# Fitting an antibody around a histidine on a WYL domain protein

A histidine sat at the center of this site on a WYL domain-containing protein from Bacillaceae, with both chains of an antibody Fv gathered around it. All structures and binding changes described here were computed rather than measured.

Target: MINFIKRACDNKTPIQIIYIDNDHQISQRTIEVLAISQTTVKAYCYTKCQFRQFKLSNILSVGSIKQGRVS

Starting antibody: VH: EVQLVESGGGLVKPGGSLRLSCAASGFTLNNRLTNWVRQAPGKGLEWVGRIISLPNFSPTDYAAPVKGRFTISRDDSKNTLYLQMNSLKSEDTAVYYCTTIPIYRTEDNDPAYWGQGTLVTVSS VL: QSVLTQPPSVSGAPGQRVTISCTGSSSNIGGGGSVYWYQQLPGTAPKLIIYGNSKRPSGVPDRFSASKSGPSASLAITGLQAEDEADYYCQSYDDNLDNPEVFGTGTKVTVL

A model of the two together, with the target as the first chain:
Amino acid sequence: MINFIKRACDNKTPIQIIYIDNDHQISQRTIEVLAISQTTVKAYCYTKCQFRQFKLSNILSVGSIKQGRVS
Amino acid sequence: EVQLVESGGGLVKPGGSLRLSCAASGFTLNNRLTNWVRQAPGKGLEWVGRIISLPNFSPTDYAAPVKGRFTISRDDSKNTLYLQMNSLKSEDTAVYYCTTIPIYRTEDNDPAYWGQGTLVTVSS
Amino acid sequence: QSVLTQPPSVSGAPGQRVTISCTGSSSNIGGGGSVYWYQQLPGTAPKLIIYGNSKRPSGVPDRFSASKSGPSASLAITGLQAEDEADYYCQSYDDNLDNPEVFGTGTKVTVL
């Protein structure tokens, strides 16, 4: 997972993620990764049209936009 | 009418295996986060593992004491989750509960259901 | 495994108010983890009484209330009744992948 996100960041390629928030709510997000730390991903979230930080521990799966399936 | 029922508990010797079931009626386990939680006699609640039942995959997570020995799986055709317990130890003796919450909350969602539990005893 | 710390017991007379603390850390309650509260009557399975930090499910009396501040949460029971004698557990989401669901140590409420 982390290597997929790093590659997407380096290539400036938007990805899809399945994300669980701190209230156990699941969402699918389309994001462009801007920066990665050991615990967070800084991204522009196309789904909500805003910049956000995502906790790596809360990213359940990642995938390419063209394949449609996120794992 | 809504019910969540564990079954499959019993007495087993150390090193043995059991498979627990968590069956839902009156609602679907799809699109829910389900935890397995255990309670040793006279003790508090201990998280065992979870499964998030998404349409095409089911990520699972496990507590350190059971990782590699326990596996959670789902059978959508039976609206049932399973906890496969291998290499059982005496410290695994407990009442095992499944408890579930919705992952897409709506106005009328019940936020959590608990089963009544099934007793697992690991003893020589 | 991470735990949320609760007092082992609290007690009160009928009609009184009792409170139960639930102390976590920056990886759970302090980091925005939503708090759930469960009541376990003697010999029964746990039952949800609070979710989303402070919301009551349908059928739970309004004498149960809850809040959180920083890394800590609190459950209050007002108008204490004999049927409230039970064990109470808090739970939160934790950022650690190895233990993402963290439970409290449990509090026995005794009605005097």

The prefixes H: and L: mark the antibody's heavy and light chains, and unprefixed residues belong to the target. Numbering is sequential along each chain, not an antibody scheme.

Initially, L:Tyr36 and L:Glu101 hydrogen-bonded to that histidine, His24. The heavy chain covered the nonpolar Ile26 and Leu60, while the light chain met the polar Asn22, Asp23, Lys55 and Asn58. Each variant was built on the best design so far, the current lead, and compared with it.

## L:Leu97→Asp/L:Glu101→Asn

This CDR-L3 pair was predicted to bind worse. L:Leu97 had rested on Ser57, and L:Glu101 had hydrogen-bonded to His24. A shorter, neutral asparagine might miss the histidine, but the variant gave no reliable structure to check.

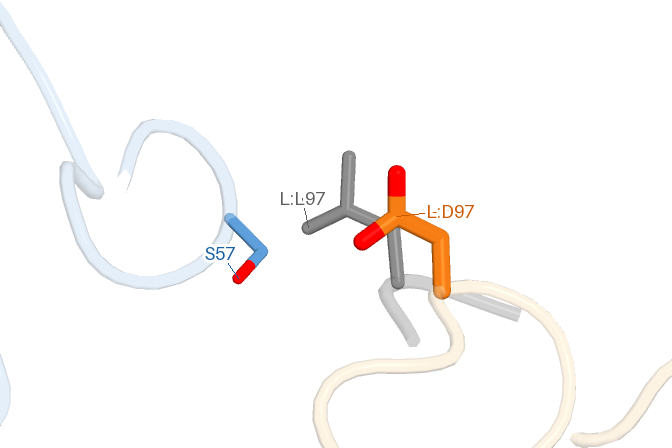
L:Leu97→Asp near Ser57, overlaid on the earlier pose, with the old side chain gray, the new one orange and target residues blue. The close-ups each come from a single predicted structure, whose polar contacts are dashed; the text goes by what most predictions agree on, which may be fewer bonds.

## L:Gly33→Asn/L:Asp95→Tyr

The calculation disfavored these replacements. L:Gly33 had only grazed Asn22, whereas L:Asp95 had formed a salt bridge with Lys55. Tyrosine cannot supply that negative charge, a plausible cost, although the new binding geometry was uncertain.

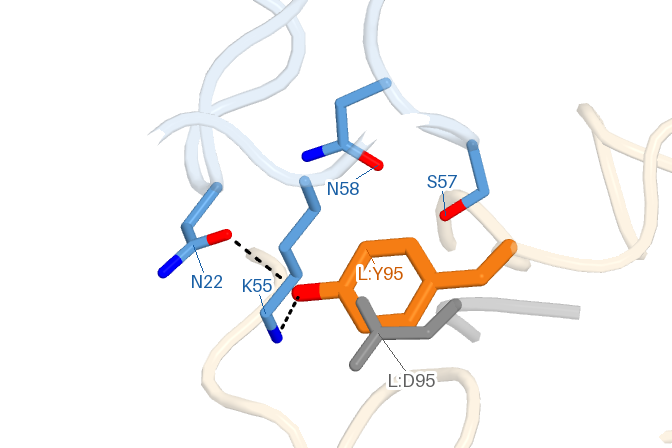
L:Asp95→Tyr with Asn22, Lys55, Ser57 and Asn58.

## H:Arg105→His/L:Gly32→Leu

Together, these changes were predicted to be harmful. H:Arg105 in CDR-H3 had lain against Gln25 and made a backbone hydrogen bond to it, while L:Gly32 had brushed Asn22. Without a dependable pose, neither lost reach nor added bulk could be blamed.

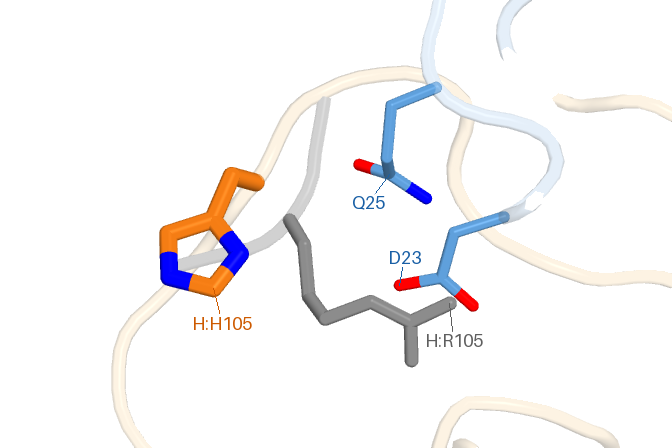
H:Arg105→His on the earlier pose, beside Asp23 and Gln25.

## H:Ile52→Leu/H:Ile101→Lys

Predicted binding worsened with this pair. H:Ile52 in CDR-H2 had touched Leu60, and H:Ile101 in CDR-H3 had flanked His24. Burying a lysine beside the histidine may have been costly, but the antibody could not be placed with confidence.

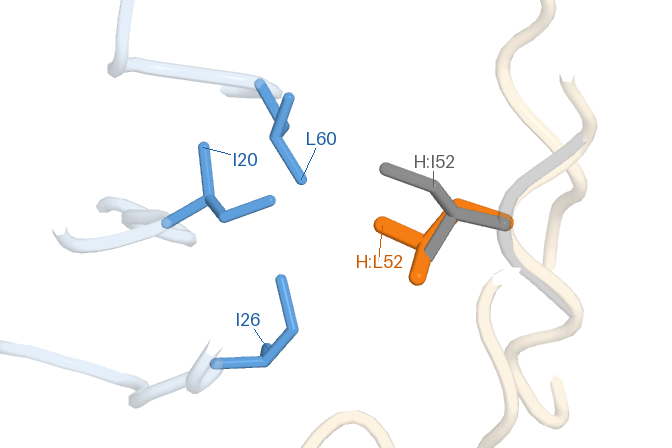
H:Ile52→Leu on the earlier pose, with Ile20, Ile26 and Leu60.

## H:Ile52→Ser/H:Tyr104→Pro

This variant was disfavored by the calculation. The original side chains had covered Leu60 and Ile26, respectively. The new contacts were unresolved, though serine offers little nonpolar surface and proline could have distorted CDR-H3.

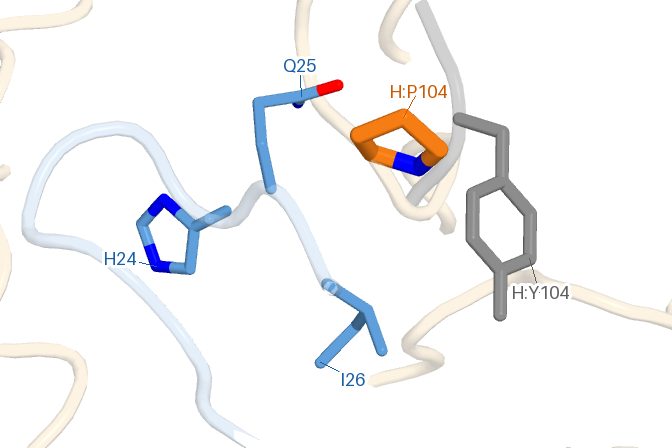
H:Tyr104→Pro on the earlier pose, alongside His24, Gln25 and Ile26.

## H:Tyr104→Gly/L:Ser34→Glu

With these replacements, the antibody was predicted to bind worse. H:Tyr104 had leaned on Ile26, and L:Ser34 had hydrogen-bonded to Asp23 and the Asn22 backbone. No trustworthy pose emerged, but glutamate might repel Asp23, and glycine might loosen the heavy-chain loop.

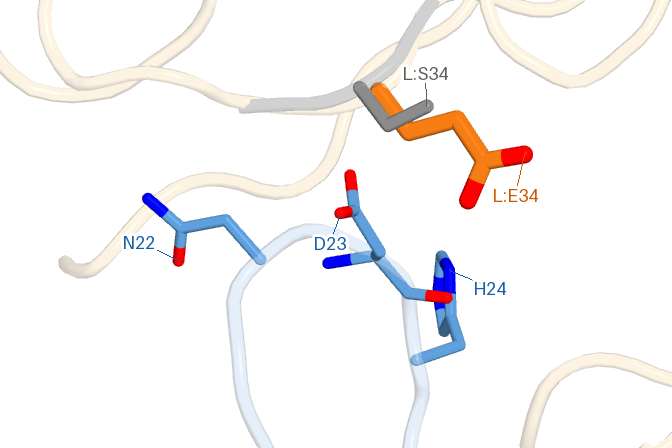
L:Ser34→Glu with Asn22, Asp23 and His24.

## H:Ile103→Trp/L:Gly32→Ser

This combination was predicted to be harmful. H:Ile103 had met Ile26 through both side-chain packing and a hydrogen bond between backbones, while L:Gly32 had hardly reached Asn22. Tryptophan may have been too bulky, although the modelled complex was too uncertain to tell.

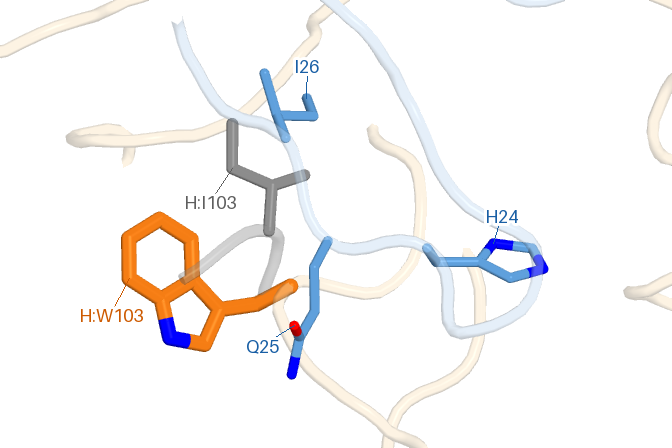
H:Ile103→Trp beside His24, Gln25 and Ile26.

## H:Pro102→Leu/H:Arg105→Ile

The calculation disfavored this CDR-H3 pair, leaving the starting antibody as the current lead. H:Pro102 had skimmed His24 and Gln25, and H:Arg105 had held Gln25. Losing proline's rigidity or arginine's reach could have mattered, but no clear pose distinguished these explanations.

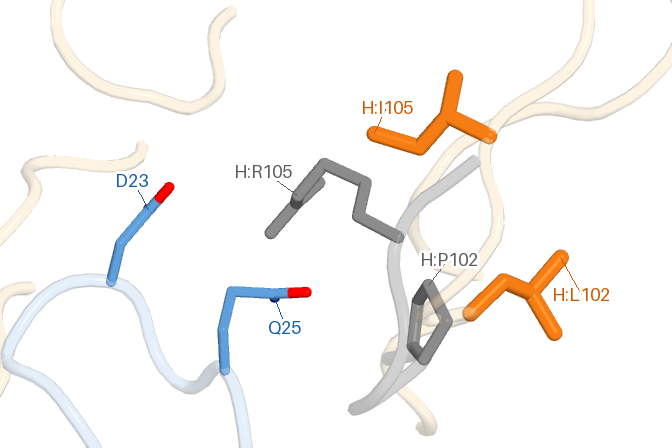
H:Pro102→Leu/H:Arg105→Ile on the earlier pose, with Asp23 and Gln25.

## H:Ile103→Val/L:Tyr93→Arg

This variant was predicted to bind far better and became the current lead. The smaller valine kept the packing and backbone bond with Ile26. In CDR-L3, arginine preserved tyrosine's contacts with Asn22 and His24 and its hydrogen bond to Asn58, while also reaching Ile20 and bonding to the Asp21 backbone. Elsewhere, H:Leu54 settled against Ile26, and L:Tyr36 gained a hydrogen bond to Asp23.

A long, positive side chain plausibly suited the loop containing Asp21 and Asp23, although its contribution could not be separated from the valine's.

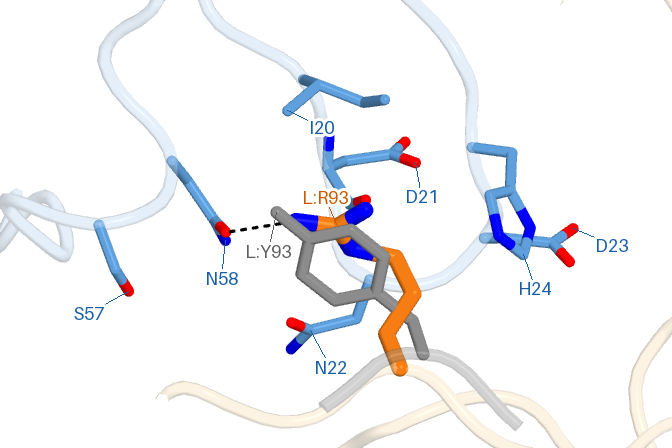
L:Tyr93→Arg among Ile20, Asp21, Asn22, Asp23, His24 and Asn58.

## L:Gly33→Asn/L:Arg93→Lys

The calculation favored this pair, and both replacements joined H:Val103 in the current lead. L:Asn33 in CDR-L1 packed against Asn22, which glycine had only grazed. Lysine kept the contacts with Asn22, His24 and Asn58 but gave up Ile20 and Asp21. A backbone hydrogen bond to Asn22 shifted from L:Gly31 to L:Gly32, and L:Tyr36 lost its bond to Asp23.

Arginine's extra contacts therefore seemed dispensable. L:Gly33→Asn had earlier appeared in a disfavored pair, a reminder that a pair's outcome need not describe each member.

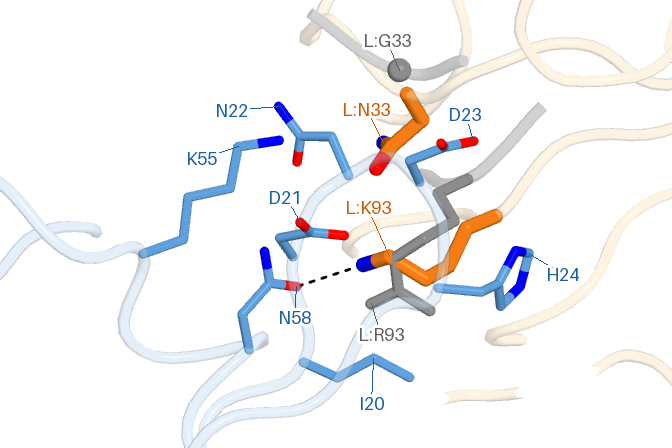
L:Gly33→Asn/L:Arg93→Lys with Ile20, Asp21, Asn22, His24 and Asn58.

## H:Leu54→Phe/H:Arg105→His

These changes were predicted to be harmful. Phenylalanine extended leucine's contact with Ile26 to Ile18 and Leu60. Histidine kept the backbone bond to Gln25 but lost the packing there, along with the salt bridge to Asp23 that arginine made in the current lead. Those losses may have outweighed the broader nonpolar coverage.

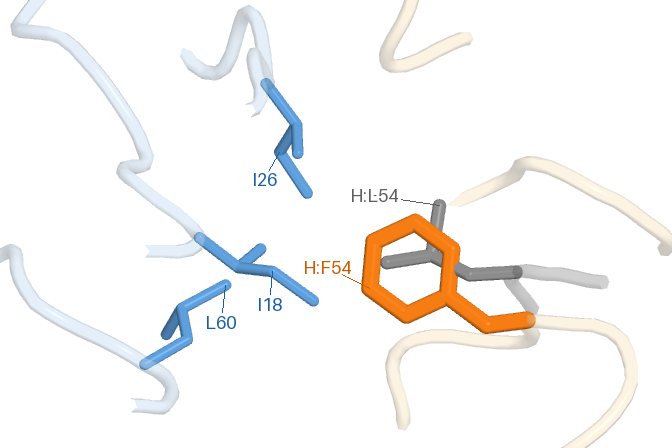
H:Leu54→Phe with Ile18, Ile26 and Leu60.

## H:Tyr104→Met/L:Leu97→Asn

This pair was predicted to be roughly neutral and was not carried forward. Methionine largely withdrew from Ile26, where tyrosine had packed, while asparagine touched Ser57 as leucine had. Apparently neither the aromatic ring nor the leucine was essential.

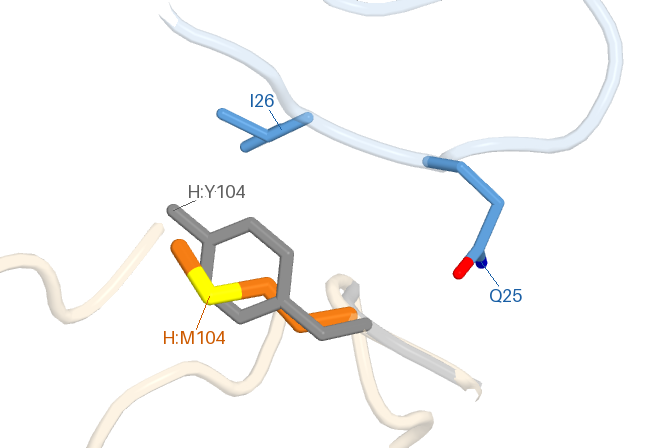
H:Tyr104→Met beside Gln25 and Ile26.

## H:Ile52→Glu/L:Lys93→Asn

This variant was predicted to bind far worse. The antibody adopted a different pose: H:Glu52 met Phe51 instead of Leu60, and L:Asn93 bonded to Gln50, away from lysine's partners Asn22, His24 and Asn58. Adding charge at a nonpolar patch, removing it near an acidic loop, or both could have prompted the move.

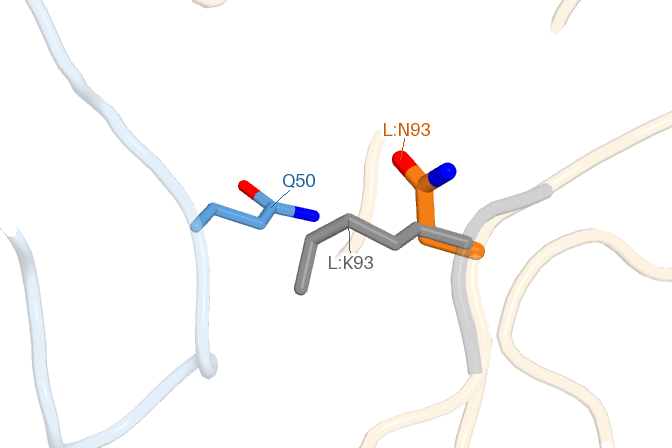
L:Lys93→Asn near Gln50, with the old binder overlaid on the new pose.

## L:Asp95→Glu/L:Glu101→Thr

The calculation strongly disfavored these replacements. L:Glu95 preserved the salt bridge with Lys55, but L:Thr101 lost glutamate's hydrogen bond and packing with His24. That loss seemed the likelier cause, though it was not tested alone. A regained bond from L:Tyr36 to Asp23 did not compensate.

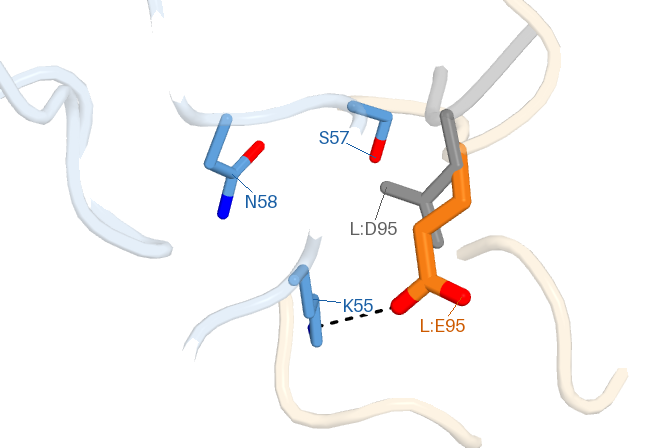
L:Asp95→Glu with Lys55, Ser57 and Asn58.

## H:Val103→Tyr/L:Lys93→Tyr

Predicted binding was far worse with these tyrosines, and the pose became uncertain. Valine had fitted against Ile26, and lysine against Asn22 and His24. The starting antibody had accommodated L:Tyr93, so crowding by H:Tyr103 and the loss of lysine's charge were both plausible causes.

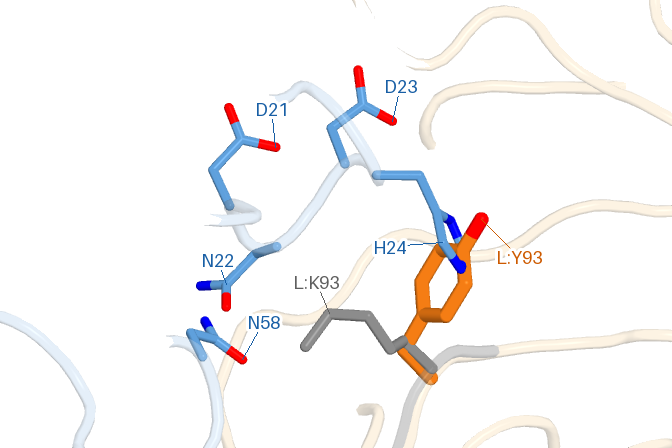
L:Lys93→Tyr on the earlier pose, with Asp21, Asn22, Asp23, His24 and Asn58.

## L:Lys93→Asn/L:Glu101→Ser

Shortening both side chains was predicted to be very harmful. Asparagine hydrogen-bonded to His24 but dropped lysine's contacts with Asn22 and Asn58, while serine lost glutamate's hold on His24. L:Tyr36 gained bonds to Asp23, yet the new hydrogen bonds apparently could not stand in for the longer, charged residues.

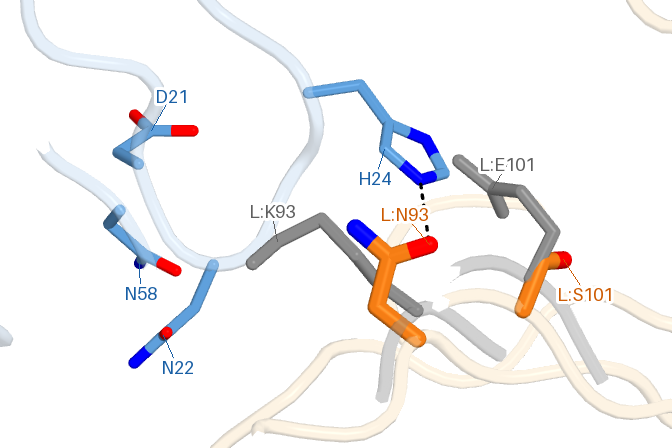
L:Lys93→Asn/L:Glu101→Ser with Asp21, Asn22, His24 and Asn58.

## H:Val103→Leu/H:Tyr104→Arg

This pair was predicted to be harmless but no real help, so the current lead stood. Both new residues still packed against Ile26, and leucine retained the backbone hydrogen bond, suggesting some freedom in side chains as long as that pairing survived.

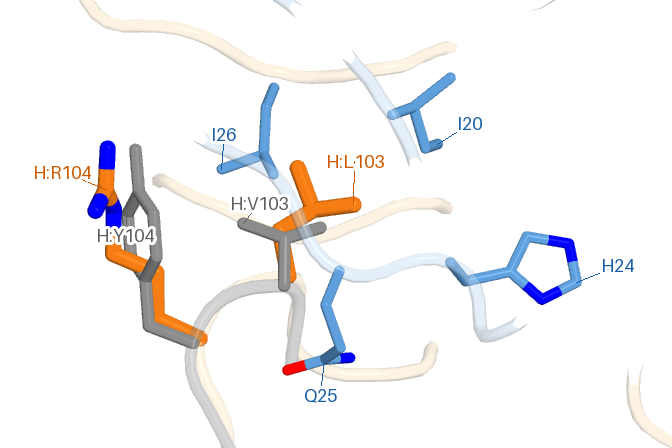
H:Val103→Leu/H:Tyr104→Arg with Ile20, His24, Gln25 and Ile26.

## The final design: H:Ile103→Val/L:Gly33→Asn/L:Tyr93→Lys

The best design carried these replacements, had a confidently modelled interface and was predicted to bind far better than the starting antibody.

Final antibody: VH: EVQLVESGGGLVKPGGSLRLSCAASGFTLNNRLTNWVRQAPGKGLEWVGRIISLPNFSPTDYAAPVKGRFTISRDDSKNTLYLQMNSLKSEDTAVYYCTTIPVYRTEDNDPAYWGQGTLVTVSS VL: QSVLTQPPSVSGAPGQRVTISCTGSSSNIGGGNSVYWYQQLPGTAPKLIIYGNSKRPSGVPDRFSASKSGPSASLAITGLQAEDEADYYCQSKDDNLDNPEVFGTGTKVTVL

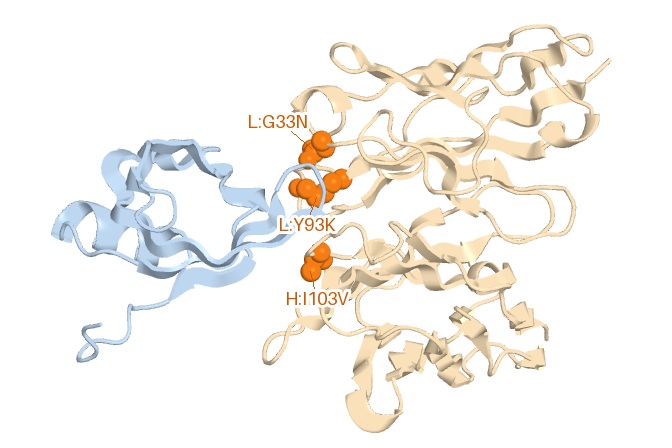
The final complex, with the target pale blue, the binder pale orange and side chains that differ from the start as orange spheres.

## What this target wanted

Because replacements came in pairs, preferences at single positions remained inferences. On the polar side, the predictions favored a long, positive residue such as L:Lys93 beside Asn22, His24 and Asn58, with L:Glu101 and L:Tyr36 bonding to His24. The best design also placed L:Asn33 against Asn22 and paired opposite charges, L:Asp95 with Lys55 and H:Arg105 with Asp23.

On the nonpolar side, the predictions favored keeping H:Ile52 against Leu60 and a modest aliphatic residue such as H:Val103 against Ile26, backbone bonded to backbone. H:Tyr104 and L:Leu97 allowed some variation.

The changes to avoid, judging by the disfavored variants, were large aromatics in place of H:Val103, glycine or proline in place of H:Tyr104, an acid facing Asp23, and shorter neutral substitutes for L:Lys93, L:Glu101 or H:Arg105.